A helix-borne tryptophan marks this site on a bacterial SGNH hydrolase-type esterase domain-containing protein, alongside a glutamate and several aliphatic side chains. The binder is a nanobody, with residues numbered sequentially rather than by an antibody scheme. All structures and binding outcomes here are computed, not measured.

Target: MKTIICYGDSNTWGYNPVSKERHEYNSRWTTVLQRELGNDYLVIPEGLNGRTTVWEDPIELHKNGASYLPPCLESHKPVDLVVIMLGTNDLKQRFSLPEVDIAAGAGVLVDIVKKVISAREAQLLKF

Starting nanobody: DVQLQASGGGSVQAGGSLRLSCVASQNINSFQFMGWYRQVPGSQRERVALILQSYTNYAGSVEGRFTISRDNAKNSIYLQMNNLKPEDSAVYYCRAQSGRHYWGQGTQVTVSS

Co-folded model of the target and the binder:
């Protein structure tokens, strides 16, 4: 059985911008992926509204993706694939980040995955 | 809305090859996943292959014969179908998951013995 962690923001949490509520469980893309892959896979949703790649948000506390990723990975070992869908919240005006720093933040997360779970595949999906 | 346009179907003798293409109306870099499905009359649609970025998954019946791939520059995914068998005859559909699911129009594949 292969374990996939889907690490992300409101998109992975399942925020529906039309209804402004969370998608019903069976409609969340992580649930859909689990169903499509079947019982040979375990898909673990790890979405958090407002999550950034590596940036501390002094207004929206506990949103730094780099801070939680190591304990998240350790809690779910063994992990075969990490799907990272982050970057949108790095665009908040209060960070004033250039695109190169947002890309570098995503790279830090990939490095964390490689360090915590040896030679495992990490897949970055950029917004 | 995402629009998907599938092409490349046709008729081929058993043992032959076909290559399906699916072009998306938007940049596929941010899509959660895409895939190919097929349906014969009277049956439900079945998964043939899925692709995230580079990670691929296949139905057991096509593994080793079919290859899914993507080209982000062309906003496309492909299905290379080799060593085709009569049981591969179906309407093939492209699918994208991007907030919600989207389906392309089907393309008919017919494999004669």
């Amino acid at each position: 059985m292969k374990t996939i962690i889907c690490y992300g923001d409101s998109n992975t949490w399942g925020y529906n911008p039309v209804s402004k509520e969370r998608h019903e469980y069976n409609s969340r893309w992580t649930t859909v992926l689990q169903r499509e892959l079947g019982n040979d896979y375990l898909v673990i949703p790890e979405g958090l509204n407002g999550r950034t790649t590596v940036w501390e948000d002094p207004i929206e506390l506990h949103k730094n993706g780099a801070s939680y990723l190591p304990p998240c990975l350790e809690s779910h070992k063994p992990v075969d694939l990490v799907v990272i869908m982050l970057g949108t919240n790095d665009l908040k005006q209060r960070f004033s980040l250039p695109e190169v720093d947002i890309a570098a933040g995503a790279g830090v997360l990939v490095d964390i995955v490689k360090k915590v779970i040896s030679a495992r595949e990490a897949q970055l999906l950029k917004f | 809305d995402v629009q998907l346009q599938a092409s490349g179907g046709g008729s081929v003798q058993a043992g032959g090859s076909l290559r399906l293409s699916c072009v998306a109306s938007q940049n596929i870099n941010s899509f959660q996943f895409m895939g190919w499905y097929r349906q014969v009359p009277g049956s439900q649609r079945e998964r043939v292959a899925l692709i995230l970025q580079s990670y691929t998954n296949y139905a057991g019946s096509v593994e080793g014969r079919f290859t899914i791939s993507r080209d982000n520059a062309k906003n496309s995914i492909y299905l290379q179908m080799n060593n085709l068998k009569p049981e591969d005859s179906a309407v093939y559909y492209c699918r994208a998951q991007s907030g919600r699911h989207y389906w392309g129009q089907g393309t008919q594949v017919t494999v004669s013995s």

Initially, the nanobody's CDR1 loop lies against target Trp29, Val32 and Leu33, and its CDR2 reaches target Tyr41, Leu81 and Gln123. Framework residues Tyr37 and Arg47 and CDR3 residue Arg95 engage target Glu36. Every replacement is in the nanobody, and each mutant is made from and compared with the best design so far.

## Mutant 1

Gln53Ile/Tyr55Phe alters CDR2, where Gln53 touches target Gln123 and Leu125, and Tyr55 hydrogen-bonds to target Tyr41 and contacts Leu81. Computed binding goes up, and both replacements are carried forward. Ile53 meets target Leu124 and Leu125. Phe55 nestles among target Ile4, Leu37, Tyr41 and Leu81, while its backbone bonds to Gln123. This greasy pocket probably suits a ring without a hydroxyl, although neither replacement is tested alone.

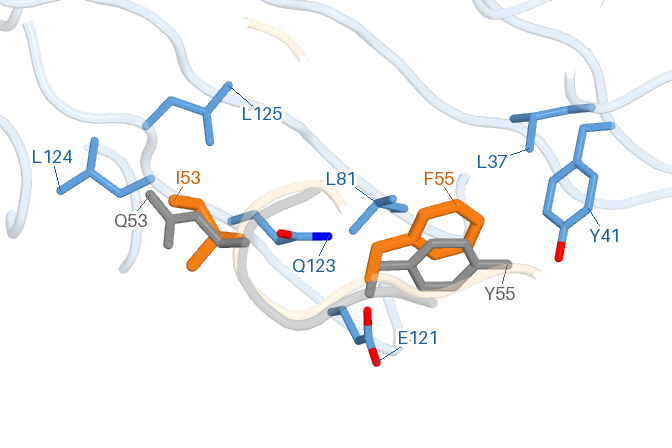
Gln53Ile/Tyr55Phe near target Leu37, Tyr41, Leu81 and Leu125, with old side chains gray, new ones orange and target residues blue. Here and below, any dashes link polar atoms that lie close in one sampled model; some don't hold up in repeat predictions, and the text doesn't count them.

## Mutant 2

Gln32Leu/Ile53Val/Phe55Arg changes a CDR1 contact with target Trp29 and Met85, the neighbor of target Leu124 and Leu125, and the pocket ring. The mutant is predicted to bind far worse, and no reliable complex emerges. Burying arginine's charge in the nonpolar pocket is a plausible cause.

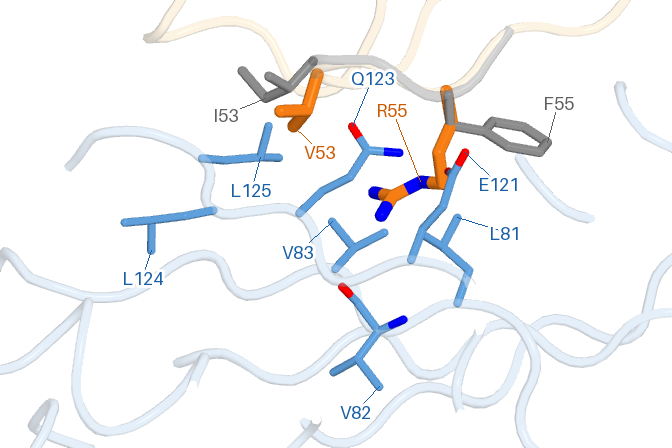
Ile53Val/Phe55Arg laid onto the earlier pose, near target Leu81, Gln123 and Leu125.

## Mutant 3

In Ser30Glu/Leu52Tyr/Gly99Val, the main contact replaced is Leu52, which rests on target Leu33 and Val83. Ser30 and Gly99 only graze target Met85 and Ser27, respectively. Computed binding drops sharply, leaving the placement uncertain. Tyrosine may be too large and polar for the leucine's niche.

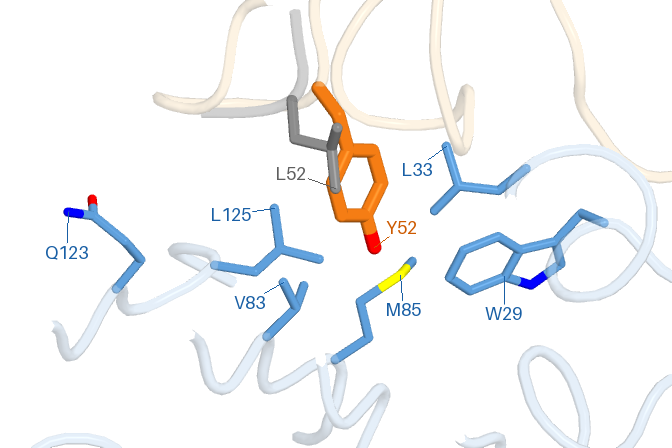
Leu52Tyr near target Leu33, Val83 and Met85.

## Mutant 4

Phe55Ile/Arg95Gly replaces both the pocket ring and the salt bridge to target Glu36. Predicted binding is much worse. Ile55 keeps target Ile4, Tyr41 and Leu81 but loses Leu37 and the backbone bond to Gln123. Gly95 makes no lasting contact, and nanobody Arg47 now pairs with Glu36 as Tyr37 loses its hydrogen bond. An underfilled pocket and a more flexible CDR3 could each contribute.

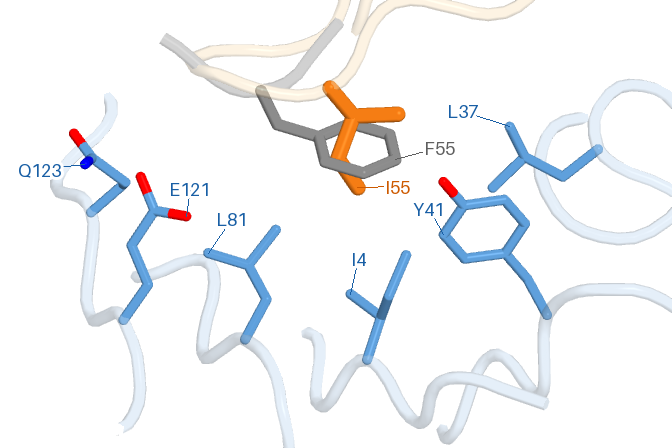
Phe55Ile near target Ile4, Leu37, Tyr41 and Leu81.

## Mutant 5

Ser30Thr/Gln32Asn/Gly99Asn replaces Gln32, which lies on target Trp29 and Met85, and the two marginal contacts with target Met85 and Ser27. This mutant is predicted to bind better and becomes the best design so far. Asn32 hydrogen-bonds to target Asn11 while staying on Trp29. Thr30 brushes target Lys126, Asn99 brushes Pro17 and His23, and nanobody His101 gains target Val32. The shorter amide at position 32 may be better placed for bonding, but its share is not isolated.

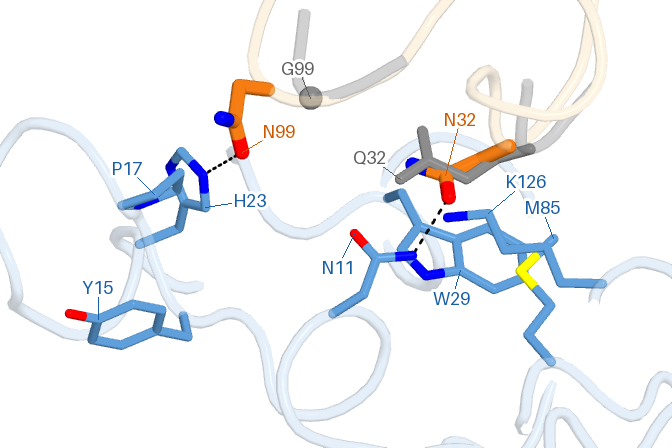
Gln32Asn/Gly99Asn near target Asn11, Pro17, His23 and Trp29.

## Mutant 6

Asn29Pro/Arg95Ala changes a faint CDR1 contact with target Lys126 and the arginine paired with target Glu36. Computed binding is essentially unchanged, and the mutant is not kept. Neither new residue holds a contact, and nearby packing shifts. The salt bridge appears dispensable, which casts more suspicion on Ile55, or on glycine specifically, in mutant 4.

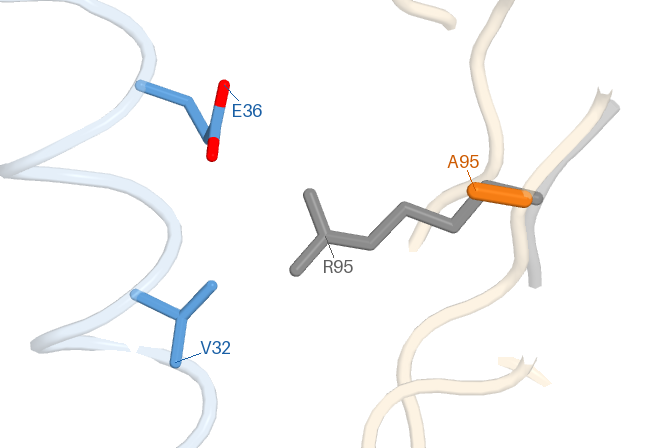
Arg95Ala near target Val32 and Glu36.

## Mutant 7

Ile53Val/Gln97Ile alters the CDR2 residue on target Leu125 and the CDR3 residue on target Trp29. The predicted binding stays level, so neither is adopted. Val53 spans target Gln123 to Leu125, and Ile97 adds Val32, while nanobody Leu52 loses target Leu33. Extra nonpolar contact here seems to bring little. Valine's acceptability also suggests it is not what harms mutant 2.

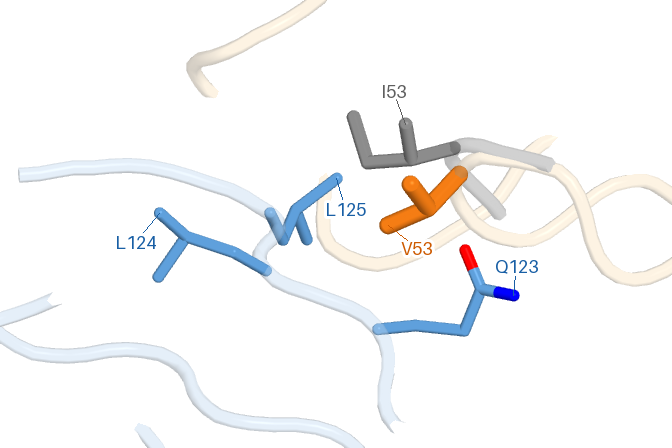
Ile53Val near target Gln123, Leu124 and Leu125.

## Mutant 8

Leu50Arg/Ser54Arg acts on CDR2, where Leu50 lies against target Leu33 and Glu36, and Ser54 bonds to target Gln123 through side chain and backbone. Computed binding falls steeply, with no dependable binding mode. Despite the nearby glutamate, long charged side chains probably fit poorly in one or both of these close contacts.

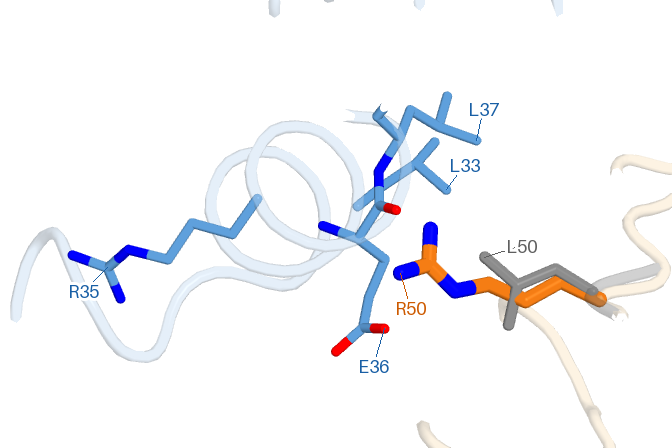
Leu50Arg laid onto the earlier pose, near target Leu33, Arg35, Glu36 and Leu37.

## Mutant 9

Phe55Tyr/Arg95Tyr/Asn99Ser changes the pocket ring, the partner of target Glu36 and a light contact with target Pro17 and His23. The mutant is predicted to bind worse. Tyr55 regains its hydrogen bond to target Tyr41 but gives up Ile4 and Leu37. Tyr95 and Ser99 merely skim target Val32 and His23, respectively. In line with mutant 1, nonpolar packing seems worth more in this pocket than the hydroxyl's bond.

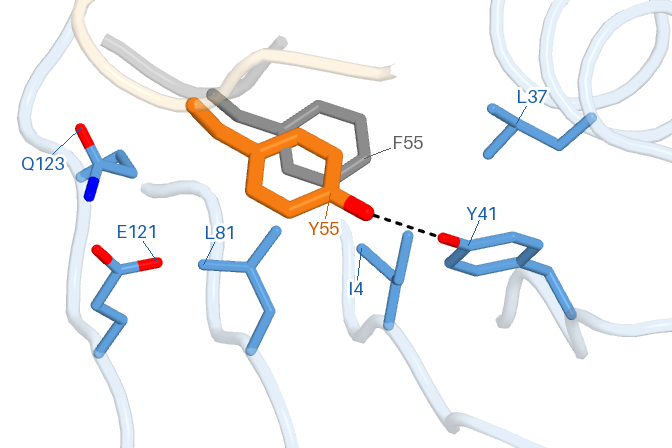
Phe55Tyr near target Ile4, Leu37, Tyr41 and Leu81.

## Mutant 10

Ile53Met/Ser54Thr replaces the residues touching target Leu125 and bonding to target Gln123. Computed binding holds steady, and the best design so far stands. Met53 contacts both, while Thr54 keeps the Gln123 bonds and adds one to target Glu121. Threonine likely works because it preserves a small side chain with a hydroxyl.

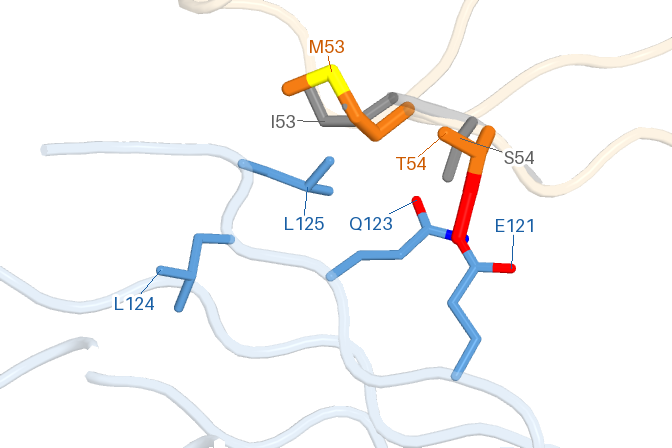
Ile53Met/Ser54Thr near target Glu121, Gln123 and Leu125.

## Mutant 11

Leu50Phe/Phe55Trp/Asn99Trp enlarges the residue on target Leu33 and Glu36, the pocket ring, and the residue near target Pro17 and His23. It is predicted to bind about equally well and is not retained. Phe50 shifts to target Leu37, Trp55 contacts the same pocket, and Trp99 spreads over target Asn16, Pro17, Val18 and His23. Larger rings seem to fit, but lost contacts, including nanobody Phe33 with target Val32, may offset any gain.

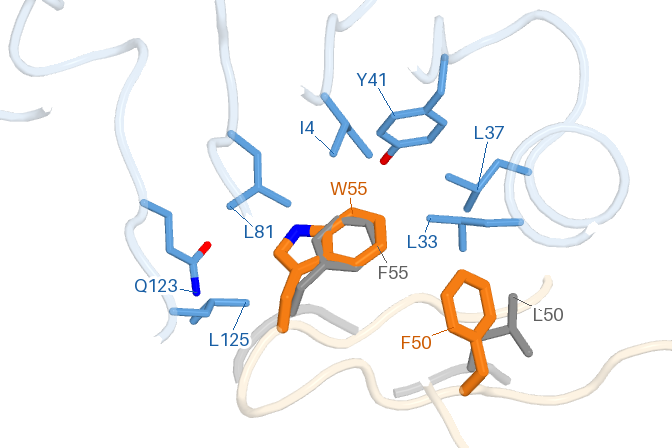
Leu50Phe/Phe55Trp near target Ile4, Leu33, Leu37, Tyr41 and Leu81.

## Mutant 12

Ile53Gly/Gln97Asn/Arg100Thr/His101Gly shrinks four residues. Ile53, Gln97 and His101 touch target Leu125, Trp29 and Val32, respectively, while Arg100 has no stable partner. Computed binding goes up, and all four replacements are carried forward. The new residues touch the target lightly at most, but nanobody Asn32 and Leu52 gain target Met85, and Phe33 gains Trp29. Trimming the periphery may let the core settle, though similar gains appear in mutant 11 without benefit, so contacts do not fully explain the result.

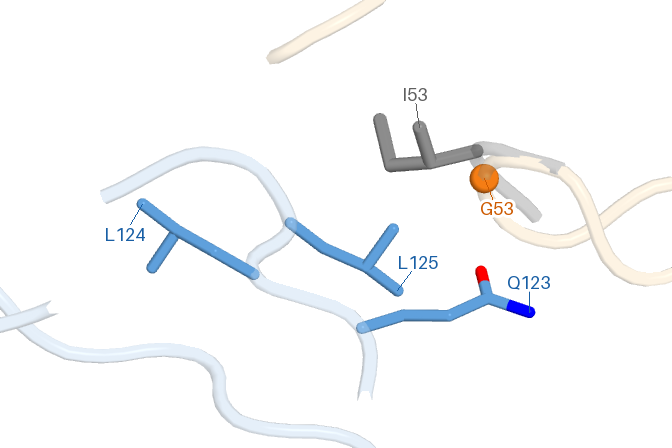
Ile53Gly near target Gln123, Leu124 and Leu125.

## Mutant 13

Phe33Trp/Gly53Ile/Ser98Tyr enlarges CDR1's Phe33, seated on target Trp29, Val32 and Leu33. Gly53 lies loosely by target Gln123 and Leu125, and Ser98 by Ser27 and Trp29. Predicted binding worsens greatly. Trp33 adds target Glu36, Ile53 rests on Gln123 and Leu125, and Tyr98 reaches Asn11. However, nanobody Leu50 loses target Leu33 and Glu36, and Leu52 loses Met85. Since earlier designs accommodate Ile53, the bulky rings more likely displace these leucines.

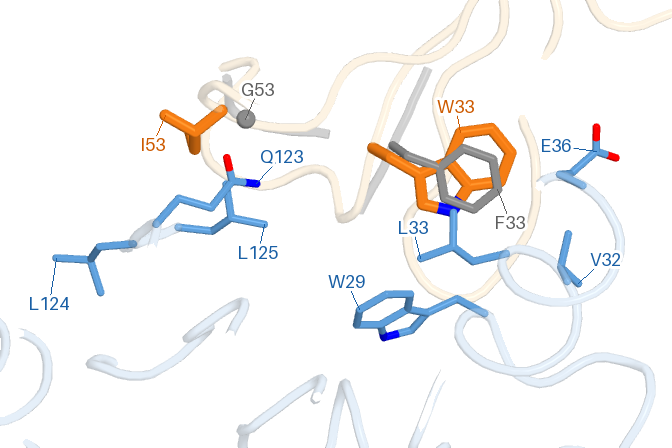
Phe33Trp/Gly53Ile near target Trp29, Val32, Leu33, Glu36 and Leu125.

## Mutant 14

Leu50Arg/Phe55Tyr replaces the leucine on target Leu33 and Glu36 together with the pocket ring. Computed binding goes far down, and the complex cannot be modelled with confidence. Both replacements add polarity to largely nonpolar contacts, and both occur in earlier mutants with poorer predictions.

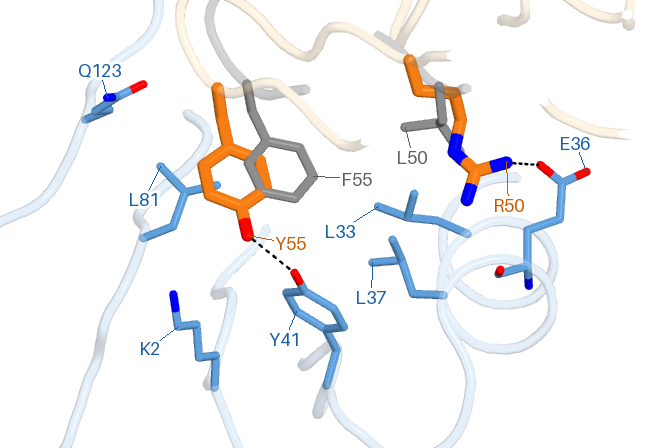
Leu50Arg/Phe55Tyr near target Leu33, Glu36, Leu37, Tyr41 and Leu81.

## Mutant 15

Asn29Ser/Phe33Tyr/Asn97Leu/Ser98Arg changes the ring on target Trp29, Val32 and Leu33. Of the others, Asn29 has no steady partner, and Asn97 and Ser98 graze target Trp29. The mutant is predicted to bind worse. Tyr33 hydrogen-bonds to target Glu36 but leaves Val32, and nanobody Leu52 loses target Leu33 and Met85. The other new residues make only glancing contacts. Again, a hydroxyl's bond may come at the expense of packing.

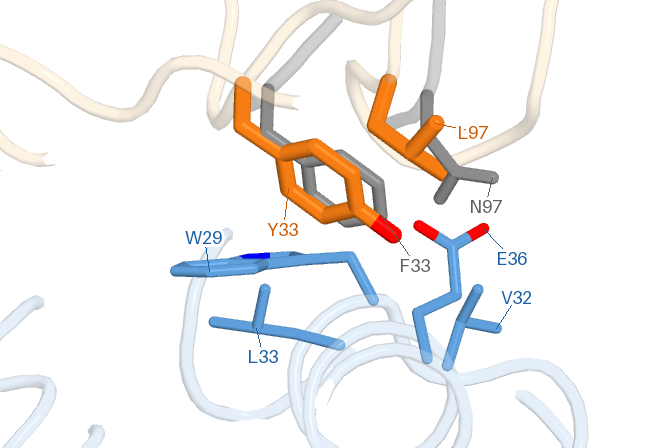
Phe33Tyr/Asn97Leu near target Trp29, Val32, Leu33 and Glu36.

## Mutant 16

Asn32Arg/Leu50Tyr replaces the amide that bonds to target Asn11 beside Trp29 and Met85, and the leucine on target Leu33 and Glu36. A large drop in computed binding follows, with no trustworthy placement. Arginine probably overfills the space by Trp29. Because Phe50 is tolerated in mutant 11, any penalty from Tyr50 may reflect its hydroxyl more than its ring.

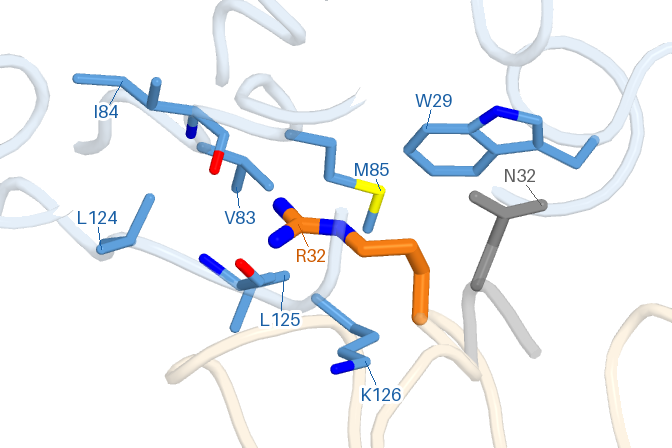
Asn32Arg laid onto the earlier pose, near target Trp29, Val83 and Met85.

## Mutant 17

Phe33Met/Leu52Glu/Ser54Arg alters the ring beside target Trp29, the leucine among target Leu33, Val83, Met85 and Leu125, and the serine now bonded to target Glu121 and Gln123. Binding is predicted to be far worse, and the pose is unresolved. Burying glutamate among nonpolar residues is likely costly, although the other replacements could also contribute.

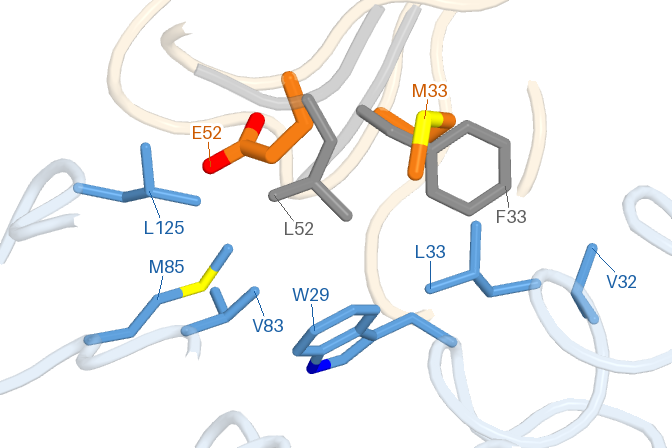
Phe33Met/Leu52Glu laid onto the earlier pose, near target Trp29, Leu33, Val83 and Met85.

## Mutant 18

Ser98Phe/Thr100Asn changes two peripheral CDR3 residues, the first skimming target Ser27 and Trp29, the second His23. Computed binding goes down. Phe98 finds no stable partner, and Asn100 stays near His23. Between them, nanobody Asn99 loses a hydrogen bond to the backbone of target Asn11, while Leu52 loses target Leu33 and Met85. Bulk at position 98 may distort the loop, consistent with mutants 13 and 15.

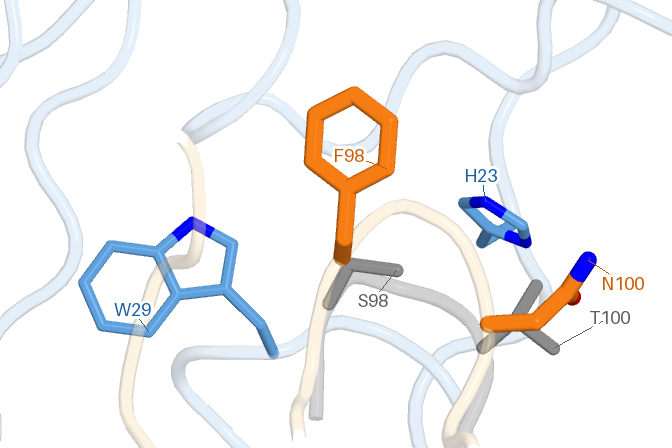
Ser98Phe/Thr100Asn near target His23 and Trp29.

## Mutant 19

Phe33Ile/Asn57Gly/Arg95Asn/Asn99Arg replaces the ring beside target Trp29, a CDR2 contact with target Leu37, and the salt bridge to target Glu36. It also replaces Asn99, which bonds to the backbone of target Asn11 and Trp29. The mutant is predicted to bind much worse and yields no credible complex. Losing the ring or the backbone bonds may matter most, since mutant 6 tolerates loss of the salt bridge.

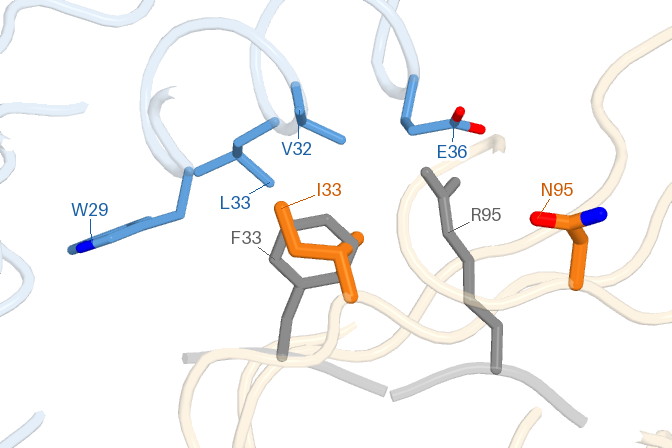
Phe33Ile/Arg95Asn near target Trp29, Val32, Leu33 and Glu36.

## What the predictions favor

Mutant 12 is the best design overall. It combines the changes from mutants 1, 5 and 12, has a confidently modelled interface, and is predicted to bind far better than the starting nanobody.

Final nanobody: DVQLQASGGGSVQAGGSLRLSCVASQNINTFNFMGWYRQVPGSQRERVALILGSFTNYAGSVEGRFTISRDNAKNSIYLQMNNLKPEDSAVYYCRANSNTGYWGQGTQVTVSS

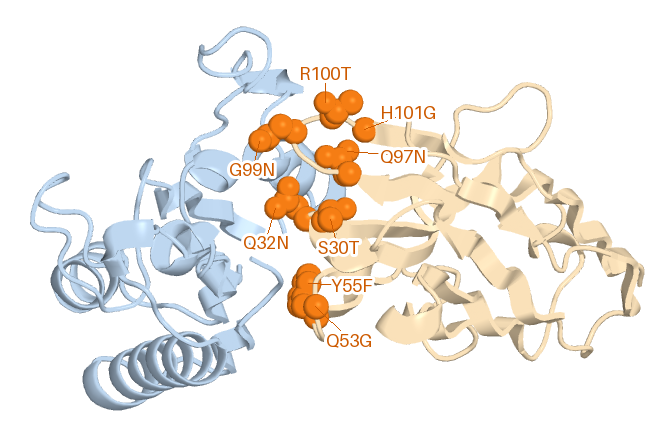
The final complex, with the target pale blue, the nanobody pale orange and side chains that differ from the start as orange spheres.

The predictions favor a nonpolar core bordered by short polar side chains, though every mutant combines replacements, so individual preferences are inferred. Nanobody Phe33 covers target Trp29, Val32 and Leu33. Leu50 and Leu52 extend the packing across target Leu33, Val83 and Met85. Position 55 suits a ring without a hydroxyl, phenylalanine or tryptophan, in the pocket of target Ile4, Leu37, Tyr41 and Leu81.

At the rim, asparagines at nanobody positions 32 and 99 bond to target Asn11, and serine or threonine at 54 bonds to target Glu121 and Gln123. Framework Tyr37 and Arg47 engage target Glu36, whereas the Arg95 salt bridge appears optional. Position 53 tolerates several side chains, and small residues suit the CDR3 edge.

The predictions disfavor charge at nanobody positions 32, 50, 52, 54 and 55, tyrosine in the nonpolar core, other residues in place of Phe33, and bulk at position 98.